The starting design was an antibody Fv set against a SUI1 domain-containing protein from Nosematidae, possibly a single domain of it.

Target sequence: MENGLSEQEIKLIKIKVQHVRNKKITKIENIPSGDCDRVLDILKKKMACGGSKHADGTIQIQGDKTHTDIVNIIKTLVEGCRVEMNGRVS

Starting design: VH: EVKLEESGGGLVQPGGSMKLSCATSGFTFGNFAMDWVRQSPEKGLEWVAEIDPEFFDYATYYAESVKGRFTISRDDSKRRVYLQMNTLRAEDTGIYYCTGLDYEIGGLAYWGQGTLVTVSA VL: DVVMTQTPLSLPVSLGNQASISCRSSQSVVNGGGETYLHWYLQKPGQSPKLLIYKVSNRASGVPDRFSGSGSGTDFTLKISRVEAEDLGVYFCSQTLNDVITFGSGTKLEIK

The predicted pose of the binder on its target:
């Protein structure tokens, strides 16, 4: 049995901050469609913030959450994923 | 087709109260901040109040000239926004527009036709 | 509050000629992401204002390409390359960066 497909290529989740007017939001891209609702619900609870899901698999949460343990939370919730944030993959 | 229709304006005496309503359709209301802007010959266009969508916790913002007297609110299930105006003054006279702030555009993308509020003895 | 200063207040122009309207903000309207929250509106006679240009230079849907916006820092310009009769009305600049939205006093475009 060959695992020729890289987990990084298939499940590379990207986290970035977007500035909207004088506010910030945290965008989380490439979450598998079957995981989106669960991930969103958990992030909203753990971060005590607003959040939304988009049809393209992007989750947005209120504020700049790149200073939290968000990478580790995502890795716990989405098995086998790699996470890119601030130009670093982990 | 996007529609914003204001109602509730009219003649009111100083110190009185009035509630404006805005019915909306044709856009995803829950994604927009909603604003009231008024227009008078003396002050031109003057922003009055804004209420954020649920994503930003329905936060409200007011022009200094109306703080403590006006309250903006929204009902997302009905796609409506409201402006409760108390302790009205002559300088509140003007045409009141309901407006929608589109976050992609970053500005007031949609405007209603306005409702006239006249505050006069 | 950010003060928006428009010049001129009245702009008579012959049909087919270029019109140019200036707007200056009292402070930067650029956000942390480098986007500039400066917009232009047109209010035709008897109508409510309508979005014309957003974020300095982007035309709103349905706006003819004879309208163009430019600027940087605190100085912004709206140009109409060939003025038509339907362009008459009052032009407003506005900033939406901060919690308090502000407008210029307007420029009345008149066909002479």
């Amino acid at each position: 049995m060959e695992n020729g497909l890289s987990e990084q290529e298939i499940k590379l989740i990207k986290i970035k901050v977007q500035h909207v007017r004088n506010k910030k939001i945290t965008k989380i891209e490439n979450i598998p469609s079957g995981d989106c609702d669960r991930v969103l619900d958990i992030l909203k609870k753990k971060m005590a913030c607003g959040g939304s899901k988009h049809a393209d698999g992007t989750i947005q949460i209120q504020g700049d959450k790149t200073h939290t343990d968000i990478v580790n939370i995502i890795k716990t919730l989405v098995e086998g994923c790699r996470v890119e944030m601030n130009g670093r993959v982990s | 087709e996007v529609k914003l229709e204001e109602s509730g304006g009219g003649l009111v005496q100083p110190g009185g109260s009035m509630k404006l309503s805005c019915a909306t359709s044709g856009f995803t209301f829950g994604n927009f901040a909603m604003d009231w802007v008024r227009q008078s010959p003396e002050k031109g266009l003057e922003w009055v109040a804004e209420i954020d969508p649920e994503f930003f916790d329905y936060a409200t913002y007011y022009a200094e000239s109306v703080k403590g007297r006006f309250t903006i609110s929204r009902d997302d299930s009905k796609r409506r926004v409201y402006l409760q105006m108390n302790t009205l003054r002559a300088e509140d006279t003007g045409i009141y527009y309901c407006t929608g702030l589109d976050y992609e555009i970053g500005g007031l993308a949609y405007w209603g036709q306005g409702t006239l509020v006249t505050v006069s003895a | 509050d950010v003060v928006m200063t428009q010049t001129p207040l009245s702009l008579p122009v012959s049909l087919g000629n270029q019109a140019s309207i200036s707007c200056r903000s009292s402070q930067s309207v650029v956000n942390g992401g480098g986007e500039t929250y400066l917009h232009w509106y047109l209010q035709k006679p008897g109508q409510s204002p309508k979005l014309l240009i957003y974020k300095v230079s982007n035309r709103a849907s349905g706006v003819p390409d004879r309208f163009s916006g430019s600027g940087s820092g605190t100085d912004f310009t709206l140009k109409i390359s060939r003025v038509e009769a339907e362009d008459l009305g009052v032009y407003f600049c506005s900033q939406t960066l901060n919690d308090v939205i502000t407008f210029g006093s307007g420029t009345k475009l008149e066909i002479k």

Numbering runs sequentially along each chain. Antibody residues carry HC or LC, for heavy or light chain, and those without a prefix are the target's. All structures and changes in binding were computed, and none was measured in the lab.

The antibody sat on two neighbouring patches. At the target's R21–N22 loop, R21 formed a salt bridge with HC E50, lay against HC L101 and HC Y103, and was hydrogen-bonded by CDR-L1 and CDR-L3. On the adjoining strands, CDR-H2 laid HC F55 and HC F56 over the surface around I25 and Q62, while HC D52 paired with K23.

## Variant 1: HC 57 and LC 37

The first variant combined HC D57→K with LC Y37→F. The aspartate had hydrogen-bonded to Q62, and the tyrosine had rested against R21 and bonded to its backbone. The predicted hold on the target was neither tighter nor looser, so the starting design remained the current lead. HC K57 reached the backbone of A48 instead, and LC F37 stayed against R21 without the hydrogen bond, suggesting that neither original bond was indispensable.

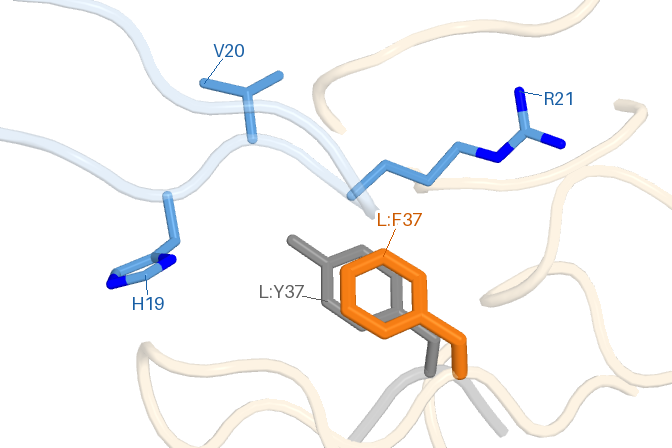
LC Y37→F beside H19, V20 and R21, with the old side chain gray, the new one orange and target residues blue. Dashes in these pictures mark polar contacts in a single prediction; the description keeps to bonds found in a majority of the models.

## Variant 2: HC 53 and HC 55

HC P53→S came with HC F55→L. The proline had no steady contact, whereas the phenylalanine spread over I25, G50–S52 and Q60–Q62. The computed effect was favorable for binding, and this variant became the current lead.

HC L55 covered a smaller patch of I25, G51, Q60 and I61, and HC S53 stayed clear of the target. Between them, HC E54 gained a salt bridge to K44 and a backbone-to-backbone hydrogen bond with G51, while HC F56 picked up V20. A smaller side chain, a freer backbone or both probably let CDR-H2 settle against the strand.

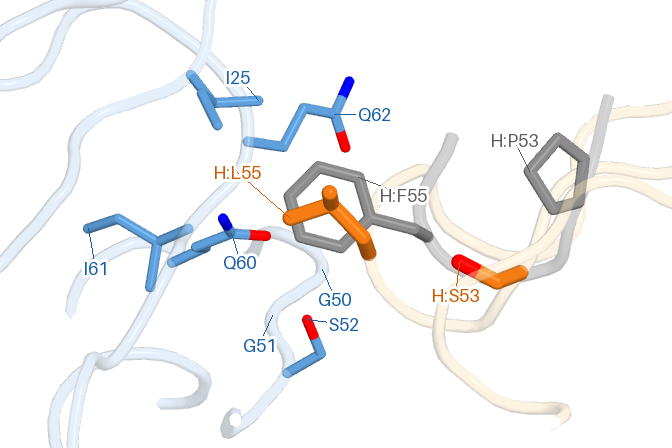
HC F55→L and HC P53→S near I25, G50–S52 and Q60–Q62.

## Variant 3: HC 105

HC I105→L altered a CDR-H3 residue with no steady target contact. Predicted binding was on par with the current lead, and the edit was dropped. Leucine made no steady contact either, so the target probably had little means of telling the two isomers apart.

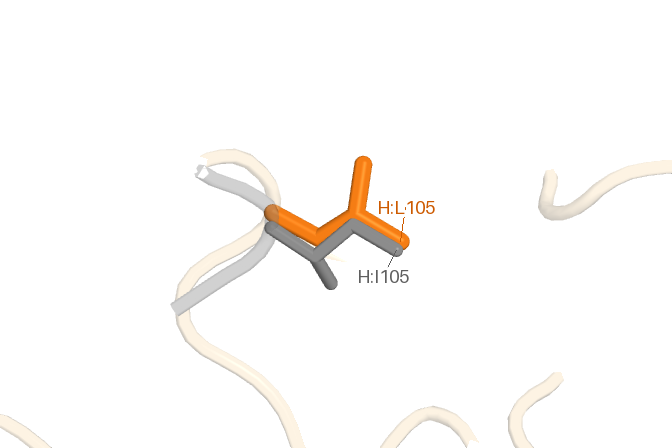
HC I105→L, with no target residue close enough to draw.

## Variant 4: HC 55 and LC 37

HC L55→F was paired with LC Y37→F. The leucine had lain on I25, G51, Q60 and I61, and the tyrosine on R21. In the prediction, the pair appeared to compromise binding, and neither edit was kept. HC F55 regained its broad footprint, but HC E54 lost K44 and G51, even with HC S53 present. The ring may keep the loop from seating, although LC F37 also gave up the bond to the R21 backbone.

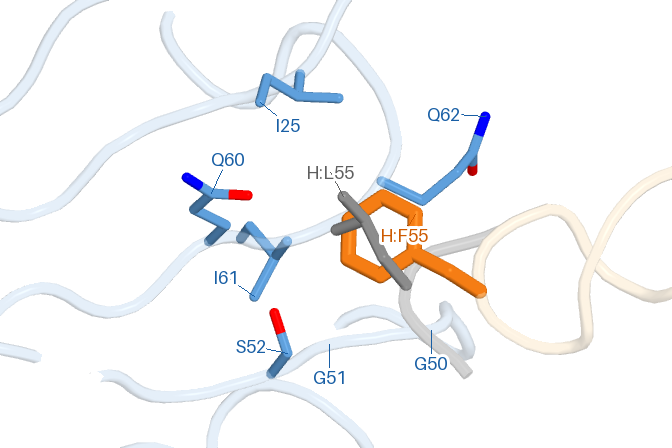
HC L55→F against I25, G50–S52 and Q60–Q62.

## Variant 5: HC 101

HC L101→I changed a side chain lying against R21. The variant tied with the current lead on predicted affinity and was set aside. Isoleucine also leaned on R21, and LC D99 bonded to N22. Either branching pattern seems able to cover the arginine's aliphatic stem.

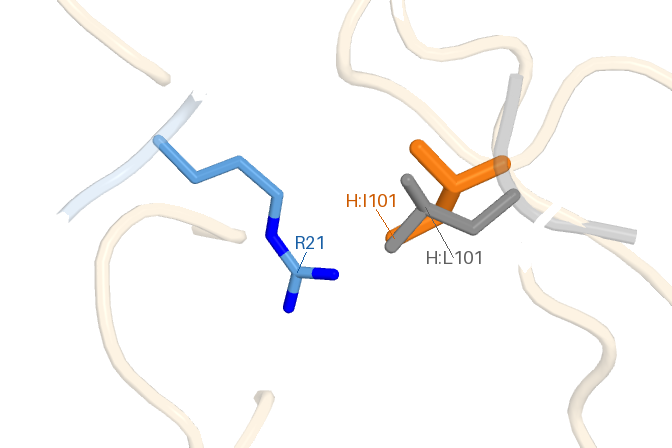
HC L101→I next to R21.

## Variant 6: LC 37

LC Y37→D replaced the ring that touched R21 and bonded to its backbone. Predicted affinity stayed at the current lead's level, so the tyrosine was retained. Aspartate still touched R21 but formed no salt bridge, and both LC D37 and LC N31 lacked the bond to its backbone. HC E54 lost its bond to G51, while HC N31 engaged H54 and HC E104 paired with K27. These gains and losses may have cancelled.

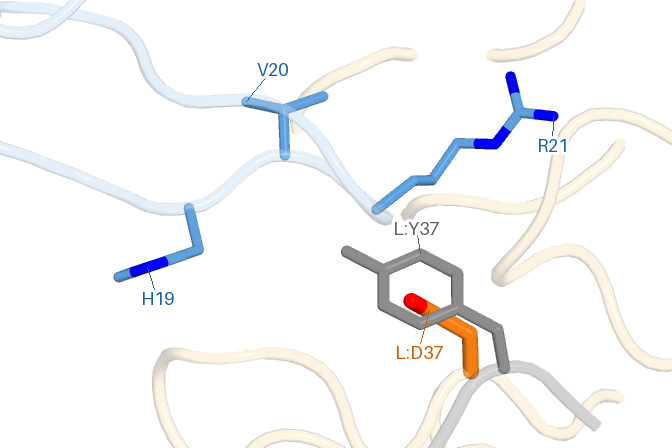
LC Y37→D near H19, V20 and R21.

## Variant 7: HC 55 and HC 57

HC L55→Q came with HC D57→F. The leucine had covered the patch around I25, and the aspartate, in the current lead, bonded to the G50 backbone. The modelled hold was far looser, and both edits were discarded. HC Q55 touched only G51, HC F57 lay across A48–G50, and HC E54 lost its backbone bond. Stripping nonpolar cover from I25 and I61 is a plausible cause, but the new ring may also have displaced the loop.

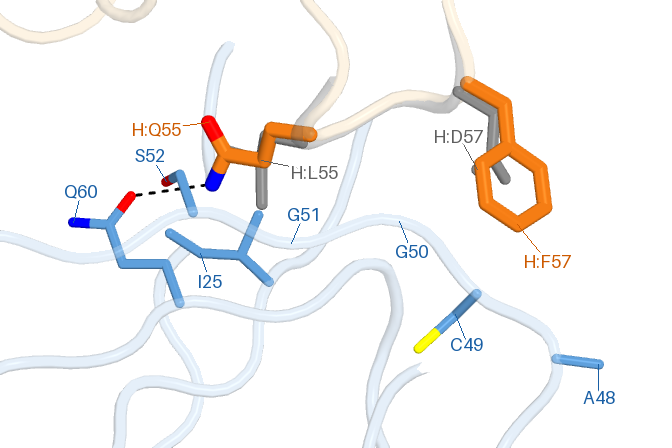
HC L55→Q and HC D57→F near I25, A48–S52 and Q60.

## Variant 8: HC 56 and LC 31

HC F56→K was combined with LC N31→L. The phenylalanine had nestled among V20, K23, I25 and Q62, and the asparagine had bonded to the R21 backbone. The predicted effect was strongly unfavorable, and the current lead stood. The complex could not be placed with confidence, leaving no new contacts to interpret. Lysine would bring positive charge to a largely nonpolar spot beside K23, and leucine cannot form the asparagine's hydrogen bond, so either edit could be responsible.

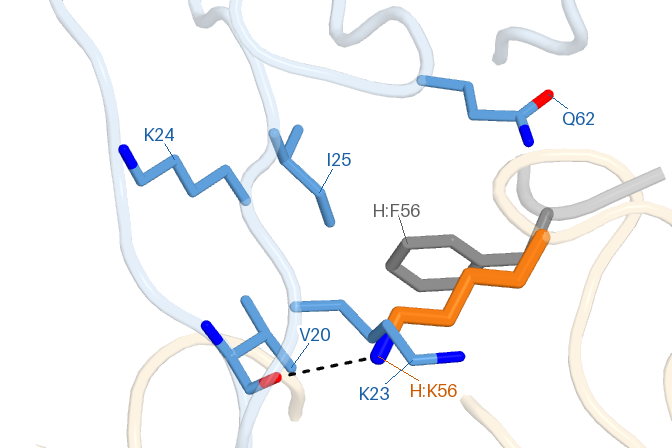
HC F56→K with V20, K23, K24, I25 and Q62.

## Variant 9: HC 31 and HC 55

HC N31→R accompanied HC L55→F. The asparagine had only grazed H54, while the leucine sat on its patch around I25. Computed binding was comparable to the current lead's, and the pair was not adopted. HC R31 brushed K53, and with the ring back, HC E54 again lost K44 and G51 and HC F56 lost V20. The wider footprint of HC F55 may have compensated, but the contacts do not explain why this fared better than variant 4.

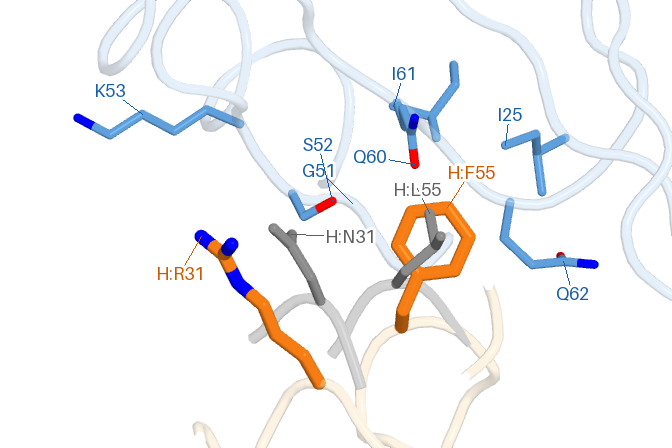
HC L55→F and HC N31→R near I25, G51–K53 and Q60–Q62.

## Variant 10: HC 30

HC G30→E changed a CDR-H1 glycine with no steady target contact. The edit appeared to boost predicted binding and was carried into a new current lead. The glutamate had no steady partner either, but neighbouring HC N31 now rested on H54. Restricting the loop's flexibility, or adding negative charge opposite a lysine-rich face, might account for the gain, which the contacts alone hardly explain.

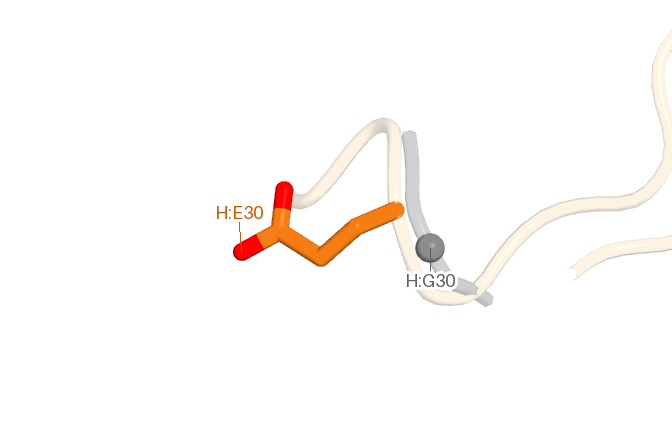
HC G30→E, with no target residue within drawing distance.

## Variant 11: HC 52 and LC 98

HC D52→S was made with LC N98→S. The aspartate had formed a salt bridge with K23, and the asparagine had bonded to R21 through its own backbone. On predicted affinity the variant tied with the current lead, and it went no further. LC S98 kept that bond, which needs no particular side chain. HC S52 let go of K23, but LC D99 took over the salt bridge, probably masking the loss.

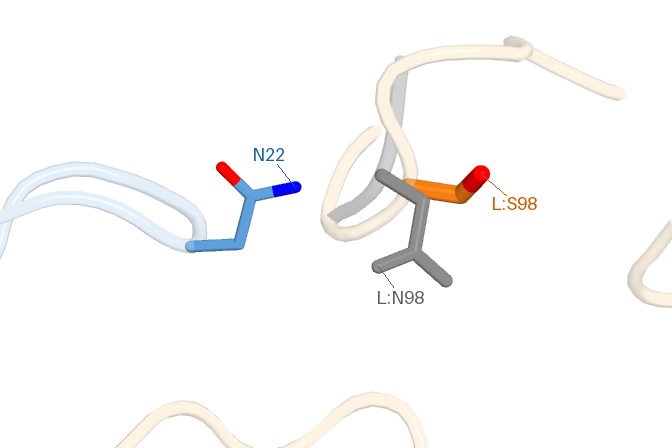
LC N98→S beside N22.

## Variant 12: HC 57 and LC 29

HC D57→M came with LC V29→I. The aspartate had bonded to the G50 backbone, and the valine had no steady contact. Together they raised predicted affinity over the current lead, and both were carried forward.

HC M57 lay on C49 and Q62, the latter relinquished by HC F56. LC I29 stayed off the target, though LC N98 gained a hydrogen bond to N22. A flexible nonpolar chain plausibly suits the surface by C49, but the isoleucine may have helped by adjusting the light-chain loops.

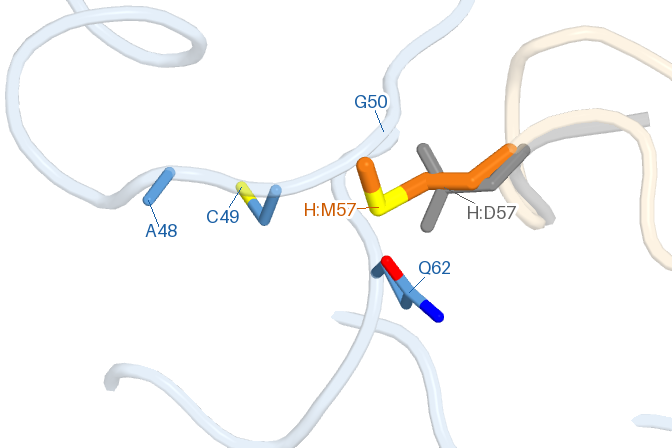
HC D57→M near A48, C49, G50 and Q62.

## Variant 13: HC 56 and LC 33

HC F56→Y was paired with LC G33→N. The phenylalanine had contacted V20, K23 and I25, and the glycine had just skimmed H19. The predicted hold loosened, so both edits were dropped. HC Y56 lost V20 and touched Q62, which HC M57 no longer reached, while LC N33 met H19. The hydroxyl may have nudged the ring out of place, or the asparagine may have strained a turn suited to glycine.

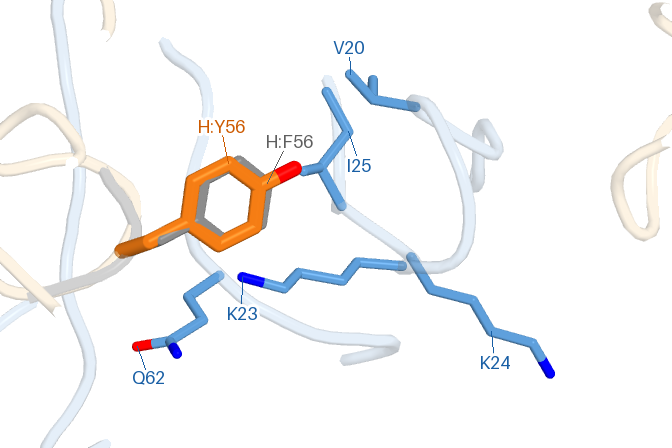
HC F56→Y among V20, K23, K24, I25 and Q62.

## Variant 14: HC 31 and HC 54

HC N31→E came with HC E54→K. In the current lead, the asparagine bonded to the K53 backbone and rested on H54, and the glutamate held K44 and G51. The computed effect on binding was unfavorable, and neither edit was retained. Both new residues made only glancing contact, HC F56 lost V20, and HC E104 lost its salt bridge to K27. Charge reversal opposite K44 is a likely contributor, though the HC N31 contacts vanished too.

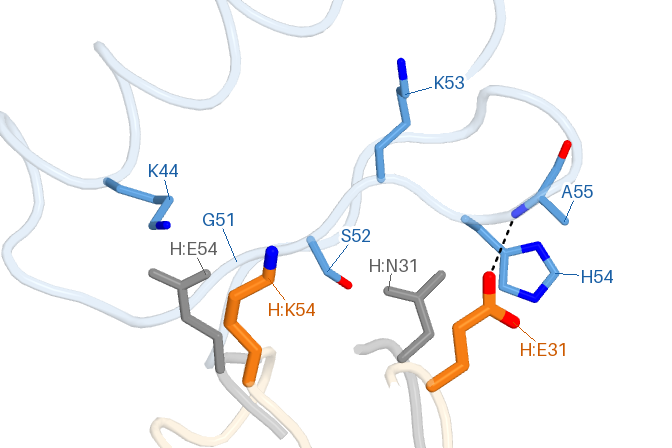
HC N31→E and HC E54→K near K44 and G51–A55.

## Variant 15: HC 31 and HC 55

HC N31→Y was combined with HC L55→F, replacing the residue on K53 and H54 and the one on the I25 patch. Predicted binding was worse than that of the current lead, which stayed in place. HC Y31 found no steady partner, and phenylalanine again coincided with the loss of the HC E54 bonds and the HC F56 contact with V20. Unlike in variant 9, HC N31 had firm contacts to lose, which may explain the difference.

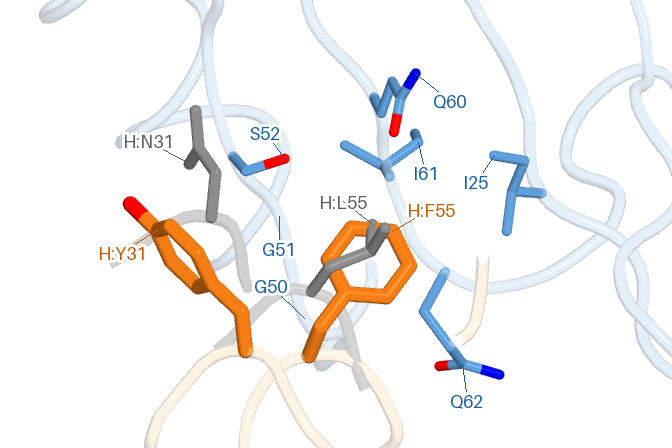
HC L55→F and HC N31→Y with I25, G50–S52 and Q60–Q62.

## Variant 16: HC 55 and LC 99

HC L55→V accompanied LC D99→E. The leucine had touched I25, G51, Q60 and I61, and the aspartate had lightly brushed N22. The pair appeared to weaken modelled binding and was left behind. HC V55 kept the rest of the patch but fell short of I25, while LC E99 stayed peripheral. The shorter reach of valine is the likelier cause, though it was not tested alone.

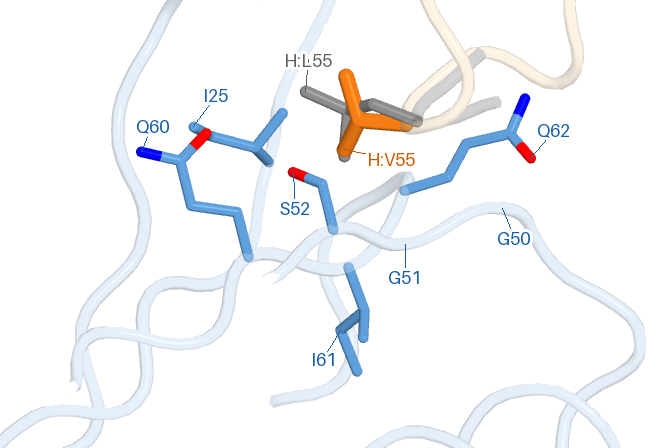
HC L55→V facing I25, G50–S52 and Q60–Q62.

## Variant 17: HC 55 and LC 37

HC L55→T was made with LC Y37→H, changing the leucine on the I25 patch and the tyrosine bonded to the R21 backbone. The variant lost to the current lead on predicted affinity and was not kept. HC T55 hydrogen-bonded to S52 and Q60 but left I25, G51 and I61. LC H37 touched R21 without the backbone bond. Since variants 1 and 6 tolerated losing that bond, the missing nonpolar contact at HC 55 seems the better explanation.

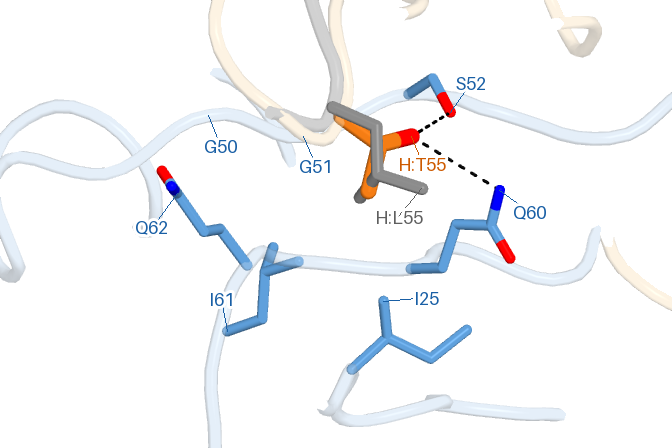
HC L55→T near I25, G50–S52 and Q60–Q62.

## What the target wants

The best design was variant 12, carrying HC G30→E, HC P53→S, HC F55→L, HC D57→M and LC V29→I. It had a confidently modelled interface and was predicted to bind far better than the start.

Final design: VH: EVKLEESGGGLVQPGGSMKLSCATSGFTFENFAMDWVRQSPEKGLEWVAEIDSELFMYATYYAESVKGRFTISRDDSKRRVYLQMNTLRAEDTGIYYCTGLDYEIGGLAYWGQGTLVTVSA VL: DVVMTQTPLSLPVSLGNQASISCRSSQSIVNGGGETYLHWYLQKPGQSPKLLIYKVSNRASGVPDRFSGSGSGTDFTLKISRVEAEDLGVYFCSQTLNDVITFGSGTKLEIK

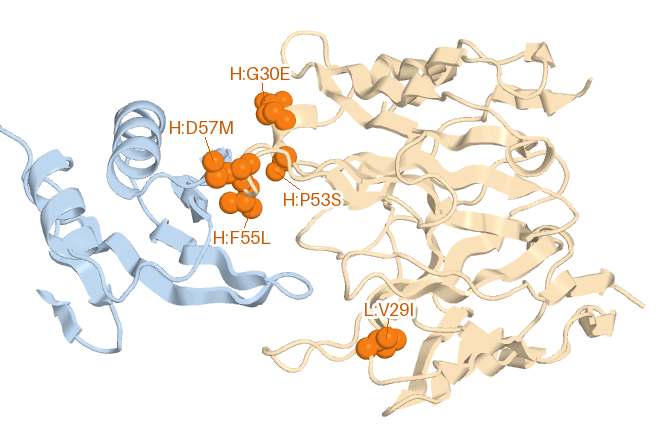
The final complex, with the target pale blue, the antibody pale orange and side chains that differ from the start as orange spheres.

The predictions favor keeping R21 enclosed, with an acid at HC 50, nonpolar cover from leucine or isoleucine at HC 101, and hydrogen bonds from LC N31 and the CDR-L3 backbone. LC 37 appears more forgiving.

Along the strands, they favor leucine at HC 55, long enough to reach I25 yet apparently compact enough for HC E54 to meet K44 and G51. Beside it they favor phenylalanine at HC 56 and methionine at HC 57, with HC N31 against K53 and H54. Acids suit this lysine-rich face, with HC D52 meeting K23, HC E104 meeting K27, and HC E30 helping without steady contact.

They argue against shorter, polar or aromatic replacements at HC 55, lysine at HC 54 or HC 56, and tyrosine at HC 56. Those cautions, like most of the gains, rest on paired edits, so each residue's share remains an inference.